The target is FliW, a bacterial flagellar assembly factor, and the binder is a nanobody, a single antibody domain of 125 residues. The structures and the verdicts on every edit here are computed by a predictive model, not measured in an assay.

Target sequence: MNTATVKNIAPSTGFDTTRFGRLEVTEDRVISFVQGMPGFERLKRFILIDHDQEGVFKWLQAVDDPAVAFLLTDPTSFKPGYTVPIRKGEIEGLGAENADSLITLVMVCVSQGAKQLSLNLKGPVVFNADNMRAVQCVIDRDDYPSNFPVKI
Starting binder sequence: QVQLQESGGGLVQAGGSLRLSCAASGGITSRDVMGWFRQAPGKEREFVAASDESSGIKYYADSVRGRFTISRDNAKNTVYLEMNSLKPEDTAVYYCAAARKPSSLLGLPEAWDFWGQGTQVTVSS

Computed backbone of the complex, before any changes:
């Protein structure tokens, strides 16, 4: 028994990031993508980091690639009434019995050199807070644009 | 009134170790972020480490990666910085700080609401 440590330490994982330096997080904060996101299929493990002190924007930082992070926000802050027509297969892939435990965030795109933001309402990221699984959905409907403009 | 009191600074040879402590009072709770900055003579105050207990994230500057460990004792409302494999470049005044809200902006001094008075760490060759 190693008496020098004297206490159990909560399970954690450490990794480097280009934006935030080295992070150490408890393992229960790690989000598992059931299938990798389009263009990033091999990256399955992510964490959420608040961007601002009000928590309006969050970074979805890949654990296994220091350079990959996506800026996310709650779409209902900018489009009240936004809902995801989530499919049964997506609910089942998230390990959910229904949509009640699901949380939706959308990717934020920043226009080059401008103070303009847009939201990808076509491709929401849906999280099961009960088991920390996530998926990026694709909504093939005209009223779900990939570049919904917002003012901040 | 929030007060942050650092202790544990001193003189140490390169390769040595020190443990800094910062006791918080006046309304700092486990929901607040606590961390460390340092300032060498003639340089800007720079981020060292932070512990955000509410999110379970610990942050470290690249310059201290693998050598420094931040920990927190919520019962004593105290944050610690274990500094190992110290280098002369680590010589600085070390400041404890606290922030009311988590964010990725914790590397900026402006994101921090409360500051201690600092403790000197000197690493000789």
């Amino acid at each position: 028994m190693n008496t020098a440590t004297v206490k159990n330490i909560a399970p954690s994982t450490g990794f480097d990031t280009t934006r935030f330096g080295r992070l150490e997080v408890t393992e229960d904060r790690v989000i598992s993508f059931v299938q990798g996101m389009p263009g990033f299929e091999r990256l399955k493990r992510f964490i959420l980091i608040d961007h601002d002190q009000e928590g309006v924007f969050k970074w979805l930082q890949a654990v296994d690639d220091p350079a990959v992070a996506f800026l996310l926000t709650d779409p209902t802050s900018f489009k009240p009434g936004y809902t995801v027509p989530i499919r049964k297969g997506e609910i089942e892939g998230l390990g959910a019995e229904n949509a009640d435990s699901l949380i939706t965030l959308v990717m934020v795109c920043v226009s080059q050199g401008a103070k303009q933001l847009s939201l990808n309402l076509k491709g929401p990221v849906v999280f099961n807070a009960d088991n920390m699984r996530a998926v990026q959905c694709v909504i093939d409907r005209d009223d779900y644009p990939s570049n919904f403009p917002v003012k901040i | 009134q929030v007060q942050l009191q650092e202790s544990g600074g001193g003189l140490v040879q390169a390769g040595g170790s020190l443990r800094l402590s910062c006791a918080a009072s006046g309304g700092i709770t486990s929901r607040d972020v606590m961390g460390w900055f340092r300032q060498a003579p003639g340089k800007e105050r720079e981020f060292v480490a932070a512990s955000d207990e509410s999110s379970g994230i610990k942050y470290y500057a690249d310059s201290v990666r693998g050598r420094f460990t931040i920990s927190r004792d919520n019962a004593k409302n105290t944050v610690y910085l274990e500094m190992n494999s110290l280098k002369p470049e680590d010589t600085a005044v070390y400041y404890c700080a606290a922030a009311r809200k988590p964010s990725s902006l914790l590397g900026l001094p402006e994101a921090w609401d409360f500051w201690g008075q600092g403790t000197q760490v000197t690493v000789s060759s």

Residues are numbered sequentially along each chain as shown. How does the starting design sit on FliW? In the predicted pose, two of the binder's loops do most of the work. CDR2 and the framework just after it lie along target residues R22 to T26 and reach R29. Here the binder's G56, K58 and Y60 pair backbone to backbone with the target's T26, E24 and R22. Between those pairings, the side chain of I57 rests on V25 and that of Y59 on L23. The backbones of S54 and S55 hydrogen-bond to R29, and R65, in the framework, forms a salt bridge with D16 despite sitting near the like-charged R22.

CDR3 covers a second, more polar patch, around D50, H51, D52 and Q53. K101 packs against Q53 and makes a salt bridge with E54, S103 lies on D52 and Q53, and the backbone of A111 hydrogen-bonds to Q53. S104 does several jobs: it touches F20, pairs by backbone with D50 and H51, and uses its side chain to hydrogen-bond to the backbone of H51. Each step below edits the running best, which at first is this starting design.

Do S103N, S104G and A111G, made together, reduce predicted binding to the target? Yes, they are predicted to reduce it by a large margin, and the running best stays as it is. All three positions are in CDR3, over the D50 to Q53 patch. Before the edits, S103 and S104 supply contacts to D52, Q53, F20 and H51, and A111 holds Q53 through its backbone. Afterwards the model no longer places the binder with confidence, so no new contacts can be read. One possible reason is that two added glycines make the loop more flexible, but the three edits came together and none can be singled out.

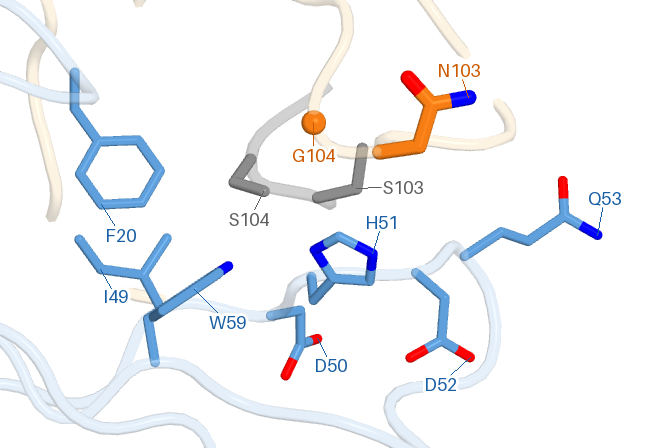
Close-up of S103N and S104G, with the old side chains in gray, the new ones in orange and target residues F20, I49, D50, H51, D52, Q53 and W59 in blue. Each close-up shows one of several predicted models, with close polar atoms joined by dashes; some don't hold up in repeat predictions, and the text doesn't count them.

Will P102A, S104G and G107Q together let the binder engage the target more strongly? Yes, more strongly, by the model's estimate, and all three edits carry forward into a new running best. In CDR3, A102 makes the same slight contacts with D50, D52 and Q53 that P102 made. G104 gives up the serine's contacts with F20 and H51 but keeps its backbone pairing with D50. Q107 replaces a glycine that had no steady contact, and its side chain now hydrogen-bonds to the backbone of F20. That new polar contact may be what offsets the losses at 104, though the step does not separate the three edits.

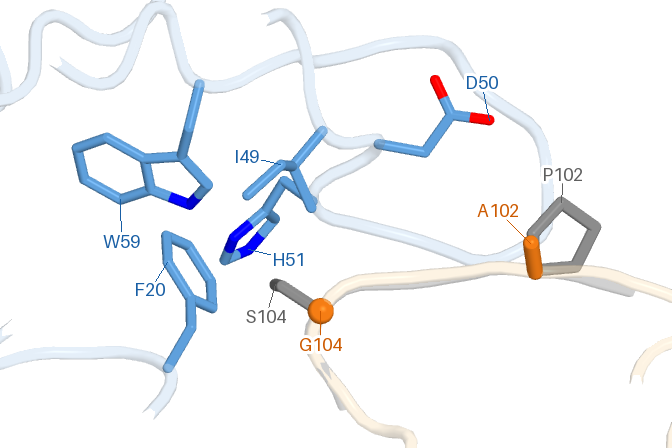
Close-up of P102A and S104G, with target residues F20, I49, D50, H51 and W59.

Does predicted binding survive A102H intact? No, it is predicted to weaken greatly, so A102 stays. The small alanine only grazes D50, D52 and Q53, whereas H102 packs on Q53. That local gain comes with losses elsewhere: S54 no longer hydrogen-bonds to R29, G56 no longer pairs with T26, and S103 no longer packs on Q53. I57 does pick up I49, and Y60 a hydrogen bond to E24. A plausible reading is that the bulkier histidine shifts the binder, trading several established contacts for one new one.

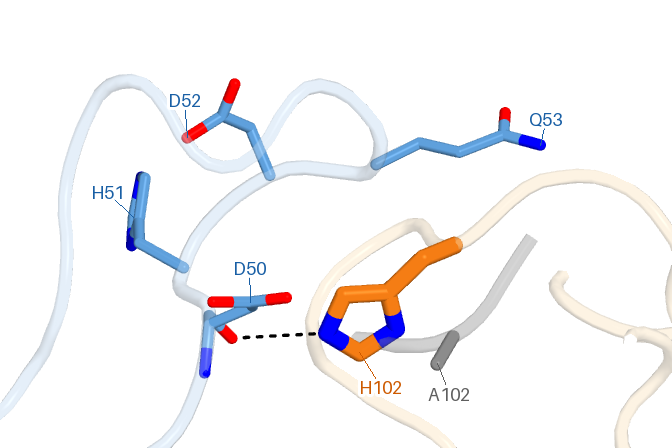
Close-up of A102H, with the old binder laid onto the new pose and target residues D50, H51, D52 and Q53.

Say we engineered G56A, I57V and L105G into the binder. Gain, loss, or no real change in predicted binding? Loss, a plain one, and none of the three is kept. In CDR2, A56 keeps the backbone pairing with T26 and adds packing on T26 and R29, while V57 still rests on V25. In CDR3, G105 touches H51 as lightly as L105 did. K101 even gains a salt bridge with D50, and S54 now reaches R29 with its side chain instead of its backbone. The listed contacts therefore do not explain the loss. Two of the edits trim greasy side chains, which may cost some buried surface, but the step cannot say which edit matters.

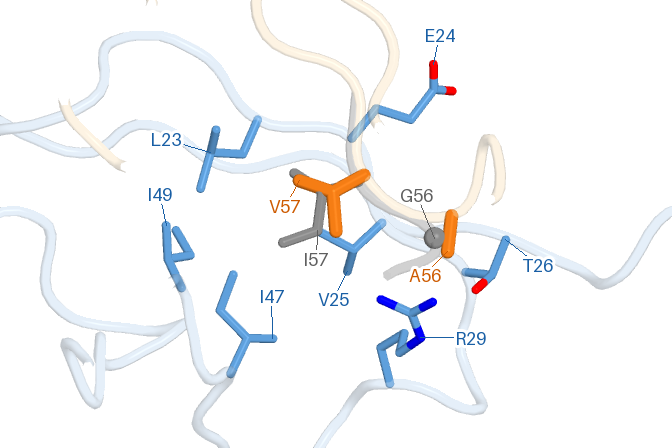
Close-up of G56A and I57V, with target residues L23, E24, V25, T26, R29, I47 and I49.

Does S55L reduce predicted binding to the target? Yes, it is predicted to reduce it, plainly, and S55 is retained. This CDR2 position sits beside the target's R29. In the running best S55 hardly meets R29, and its neighbor S54 makes the backbone hydrogen bond. With L55 the roles swap: L55 makes that bond and S54 loses it, while L105 gains packing on D52. By contacts alone this looks nearly even, so the drop is not well explained. At most, a greasy leucine seems a poor match for a charged arginine.

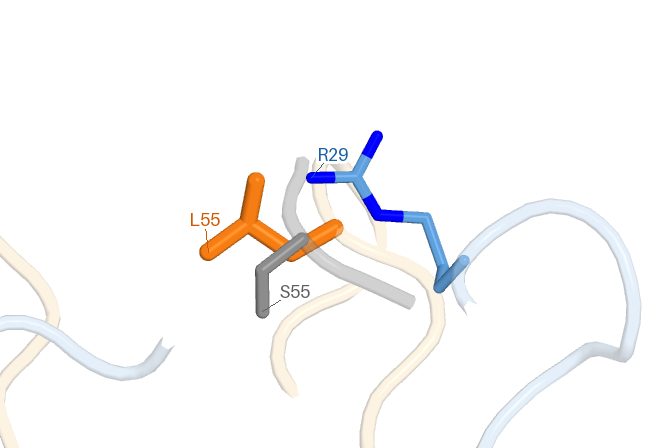
Close-up of S55L, with target residue R29.

Will K101G let the binder engage the target more strongly? No, much less strongly, according to the prediction, and K101 remains. This residue opens the stretch of CDR3 that meets the acidic and polar patch. The lysine packs on Q53, and G101 has no side chain to do the same, leaving only a faint touch. Losing that long side chain, and its positive charge near D50, D52 and E54, is a likely reason for the fall.

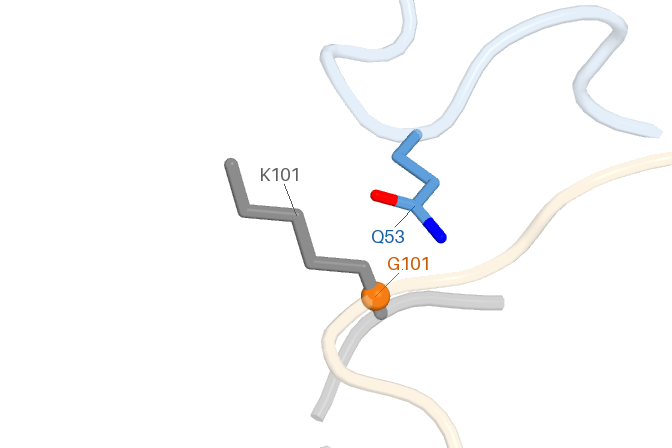
Close-up of K101G, with target residue Q53.

Does predicted binding survive A102P, G104S and A111G intact? No, it weakens by a large margin in the model, and the running best is unchanged. The first two edits restore residues of the starting design. P102 touches the patch as faintly as A102 did. S104 pairs with H51, packs on it and hydrogen-bonds to its backbone through the side chain, but the backbone pairing with D50 goes. G111 now only brushes Q53, where A111 had a backbone hydrogen bond. The lost hold on Q53 may contribute, yet the edits came as a set and cannot be ranked.

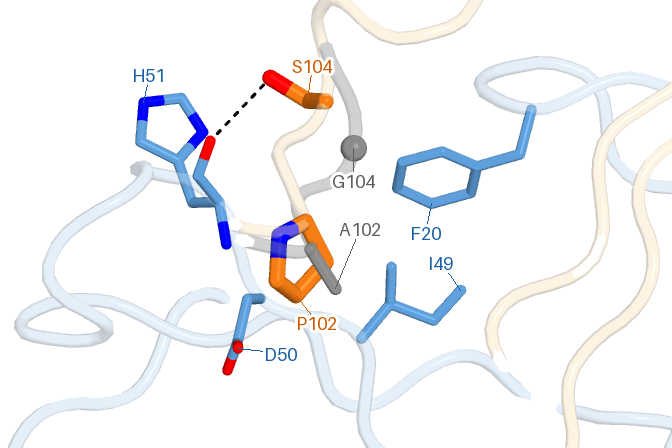
Close-up of A102P and G104S, with target residues F20, I49, D50 and H51.

Say we engineered A111K into the binder. Gain, loss, or no real change in predicted binding? Gain, a plain one, and K111 joins the running best. A111, toward the end of CDR3, meets Q53 through a backbone hydrogen bond. K111 keeps that bond and lays its longer side chain on Q53 as well. K101 also gains a backbone hydrogen bond to Q53, and L105 now packs on D52. The reason is probably reach, perhaps helped by a positive charge near an acidic stretch of the target.

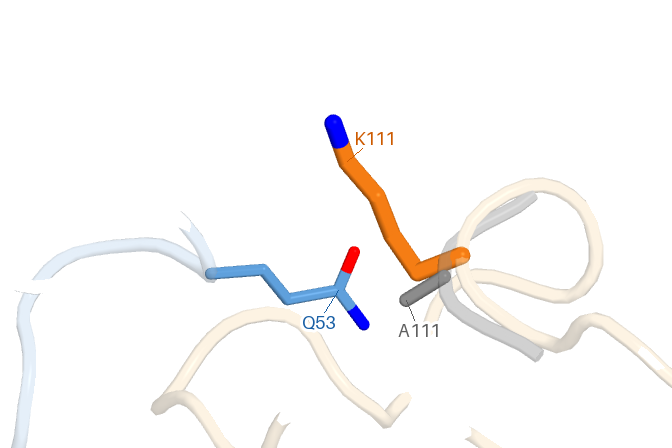
Close-up of A111K, with target residue Q53.

Does K101H reduce predicted binding to the target? Yes, it is predicted to reduce it, plainly though not drastically, and K101 stays. H101 still packs on Q53, but the backbone hydrogen bond that K101 made there is gone, and L105 comes away from D52. Histidine is shorter than lysine and usually carries less positive charge, which may make it a weaker partner for this patch. The milder fall than with glycine, seen against an earlier running best, fits a side chain that does part of the lysine's job.

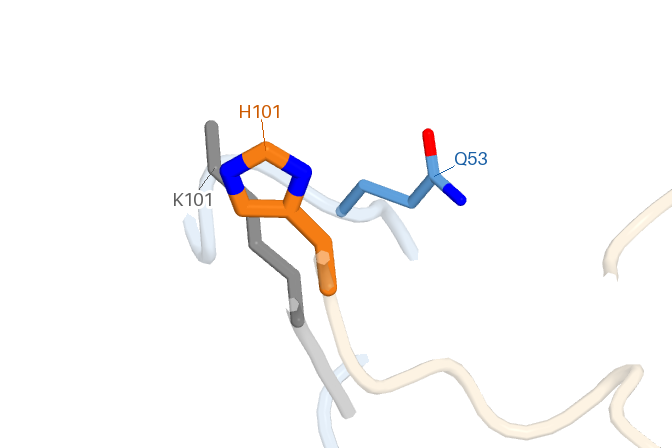
Close-up of K101H, with target residue Q53.

Will I57W let the binder engage the target more strongly? No, far less strongly, the model predicts, and I57 is kept. In the middle of CDR2, I57 packs on the target's V25, a greasy contact between two branched side chains of moderate size. With W57 the model cannot settle on a reliable arrangement of the complex. Tryptophan is greasy too, so the likely problem is its bulk.

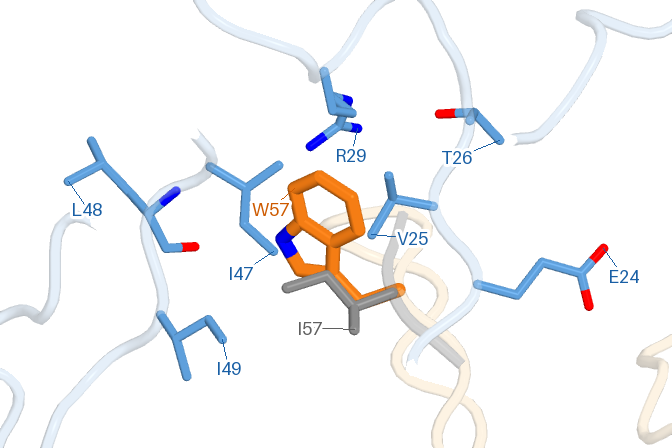
Close-up of I57W, the variant laid onto the earlier design's pose, with target residues E24, V25, T26, R29, I47, L48 and I49.

Does predicted binding survive I57R intact? No, it is predicted to weaken severely, and the running best is untouched. The contact at stake is again the one between I57 and V25. R57 brings a long, charged side chain to a spot where isoleucine offers only grease, and the predicted pose becomes untrustworthy. Charge set against a greasy neighbor is the simplest explanation.

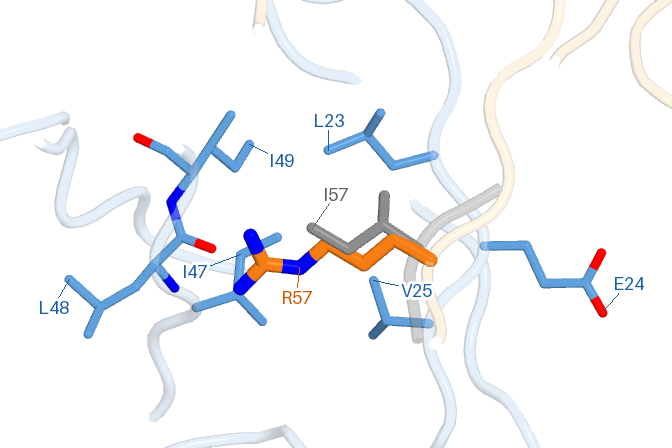
Close-up of I57R, the variant laid onto the earlier design's pose, with target residues L23, E24, V25, I47, L48 and I49.

Say we engineered I57Q into the binder. Gain, loss, or no real change in predicted binding? Loss, a large one, so I57 stays in place. Glutamine carries no charge and is nowhere near as bulky as tryptophan, yet Q57 also leaves the model without a dependable pose. Its polar end is likely a poor substitute for isoleucine against V25. Taken together, the three single edits here suggest that the side chain must be both greasy and moderate in size.

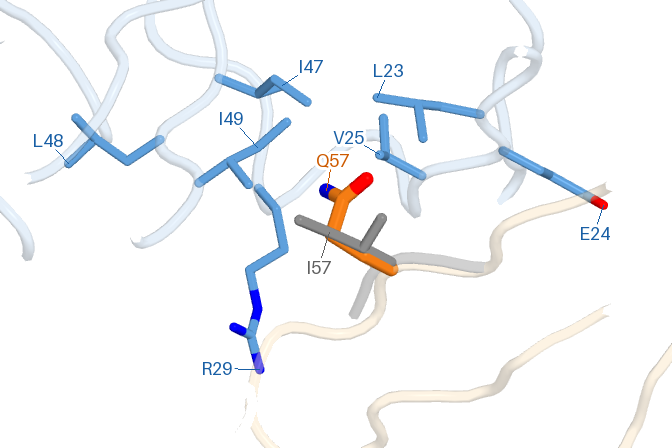
Close-up of I57Q, the variant laid onto the earlier design's pose, with target residues L23, E24, V25, R29, I47, L48 and I49.

Do S55T, S103P and G104L, made together, reduce predicted binding to the target? Yes, the prediction is a large reduction, and none of them is carried forward. In the running best, the backbone of S55 bonds to R29, S103 packs on D50, D52 and Q53, and the backbone of G104 pairs with D50. After the edits, the complex is not placed confidently, so the fate of each contact is unknown. Proline stiffens a backbone and leucine adds bulk where glycine had none, and either could disturb CDR3, but the step does not isolate a cause.

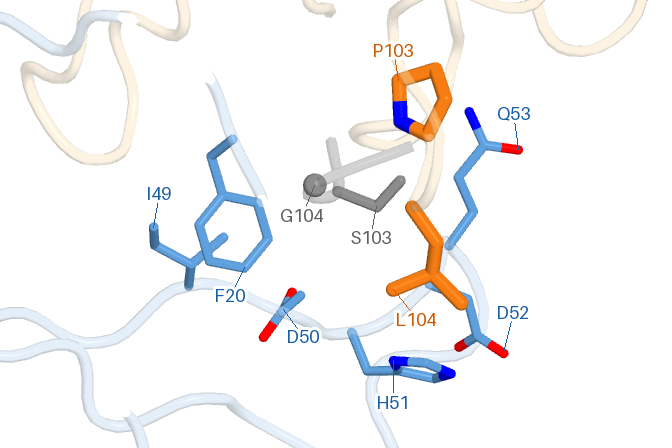
Close-up of S103P and G104L, the variant laid onto the earlier design's pose, with target residues F20, I49, D50, H51, D52 and Q53.

Will G56W, A102Q and S103K together let the binder engage the target more strongly? No, much less strongly, as modelled, and the running best stands. G56 pairs by backbone with T26, A102 lightly touches the D50 to Q53 patch, and S103 packs on that same patch. All three edits put larger side chains into close quarters, and the model then loses its confident view of the interface. Crowding is a reasonable suspicion, with no way to tell which residue is most to blame.

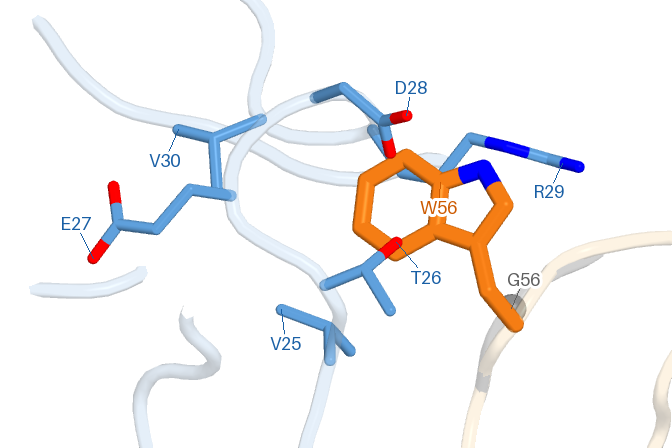
Close-up of G56W, the variant laid onto the earlier design's pose, with target residues V25, T26, E27, D28, R29 and V30.

Does predicted binding survive K58Y intact? No, it is predicted to weaken greatly, and K58 remains. This CDR2 residue faces the target's E24. Y58 keeps both the backbone pairing with E24 and the packing on it, and Y60 adds packing there too, while L105 loses its contact with D52. What the edit clearly removes is a positive charge next to a negative one, and that is the likeliest reason for so large a drop.

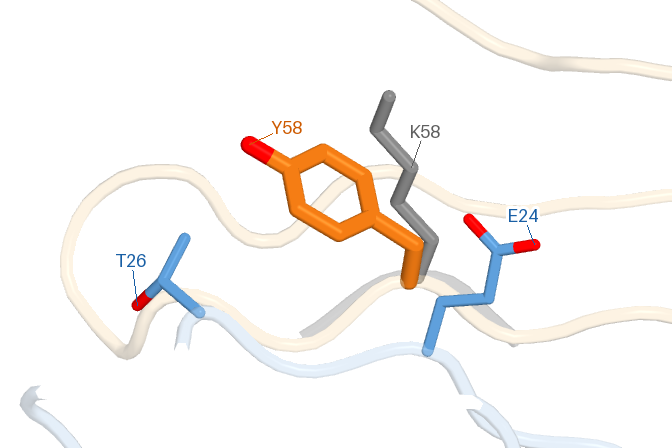
Close-up of K58Y, with target residues E24 and T26.

Say we engineered S103I into the binder. Gain, loss, or no real change in predicted binding? Loss, again a large one, so S103 is kept. The small, polar serine packs on D50, D52 and Q53, but I103 packs on Q53 alone. Around it, K101 and K111 both lose their backbone hydrogen bonds to Q53, and L105 leaves D52. I57 gains contact with L23, which does not make up for this. A bulky, greasy side chain probably fits badly among charged and polar neighbors.

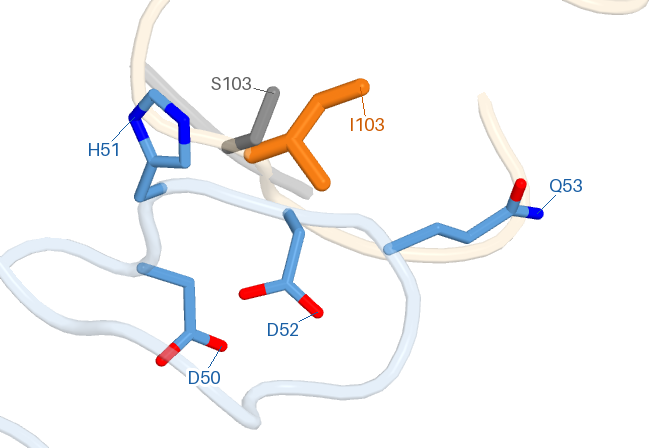
Close-up of S103I, with target residues D50, H51, D52 and Q53.

Does S55H reduce predicted binding to the target? No, it is predicted to increase it, plainly, and H55 enters the running best. The contacts do not explain why. S55 has a backbone hydrogen bond to R29, while H55 merely grazes that residue, and no new contact is listed to compensate. The result is best taken as a modelled preference without a visible cause.

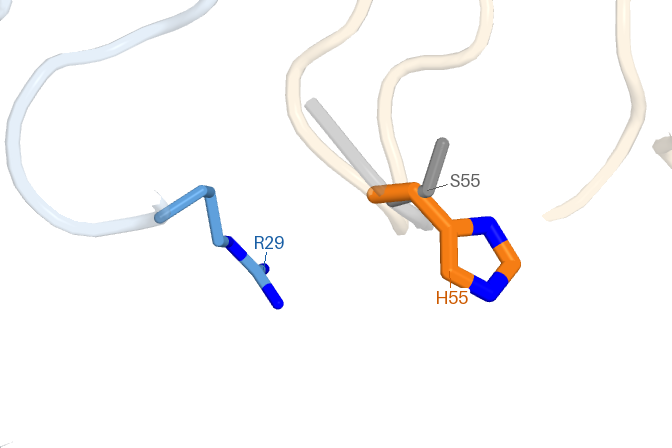
Close-up of S55H, with target residue R29.

Will G56H, Y59E and K111D together let the binder engage the target more strongly? No, far less strongly, by the model's reckoning, and the running best is unchanged. G56 pairs with T26, Y59 packs on the greasy L23, and K111 holds Q53 with both backbone and side chain. With the edits in place no trustworthy pose emerges. Two of them bring negative charge, one beside L23 and one near the acidic patch, and that is a plausible source of trouble, though the three are not separated.

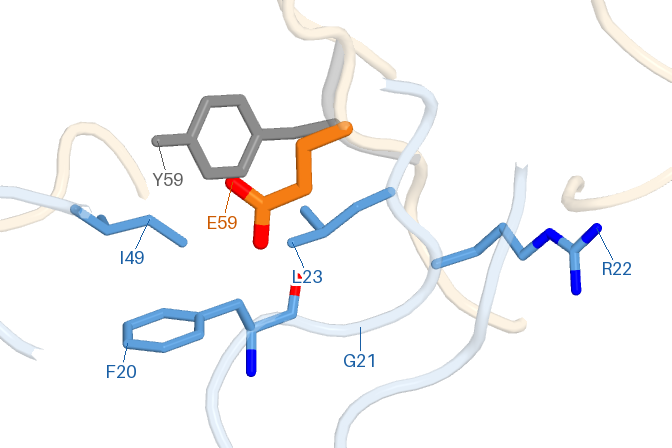
Close-up of Y59E, the variant laid onto the earlier design's pose, with target residues F20, G21, R22, L23 and I49.

Which design comes out best overall? It is the one carrying P102A, S104G, G107Q, A111K and S55H, and its predicted binding is far stronger than that of the starting design.

Best design sequence: QVQLQESGGGLVQAGGSLRLSCAASGGITSRDVMGWFRQAPGKEREFVAASDESHGIKYYADSVRGRFTISRDNAKNTVYLEMNSLKPEDTAVYYCAAARKASGLLQLPEKWDFWGQGTQVTVSS

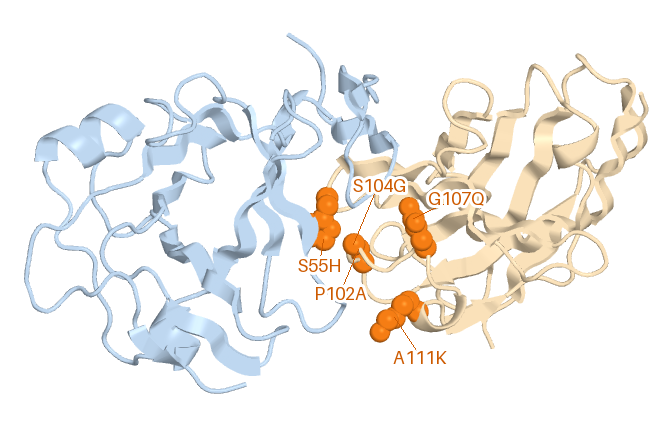
The whole final complex, with the target in pale blue, the binder in pale orange and the side chains that differ from the start shown as orange spheres.

So what does this target want from a binder? Along R22 to T26, the predictions favor a CDR2 strand that pairs by backbone and places the right side chains between those pairings. Position 57 wants a greasy side chain of moderate size: tryptophan, arginine and glutamine all fail there in the model, and valine keeps the contact but was tried only in a losing set. Position 58 wants a positive charge facing E24. Position 59 holds an aromatic residue on L23, and glutamate there was part of a losing set. Glycine at 56 is the safe choice, since every set that replaced it lost, though never on its own. At 55, near R29, histidine is favored over serine and leucine disfavored, for reasons the contacts do not show.

Over D50 to Q53, the predictions favor lysine at 101, with histidine a weaker stand-in and glycine a poor one, and lysine again at 111. Small residues suit the middle of the loop: alanine at 102, where histidine costs a great deal, and serine at 103, where isoleucine does. Glycine at 104 and glutamine at 107 belong to a winning set, so their separate merits remain open. What to avoid is bulk in the tight spots, grease against the polar patch, and the loss of positive charge where the target is acidic.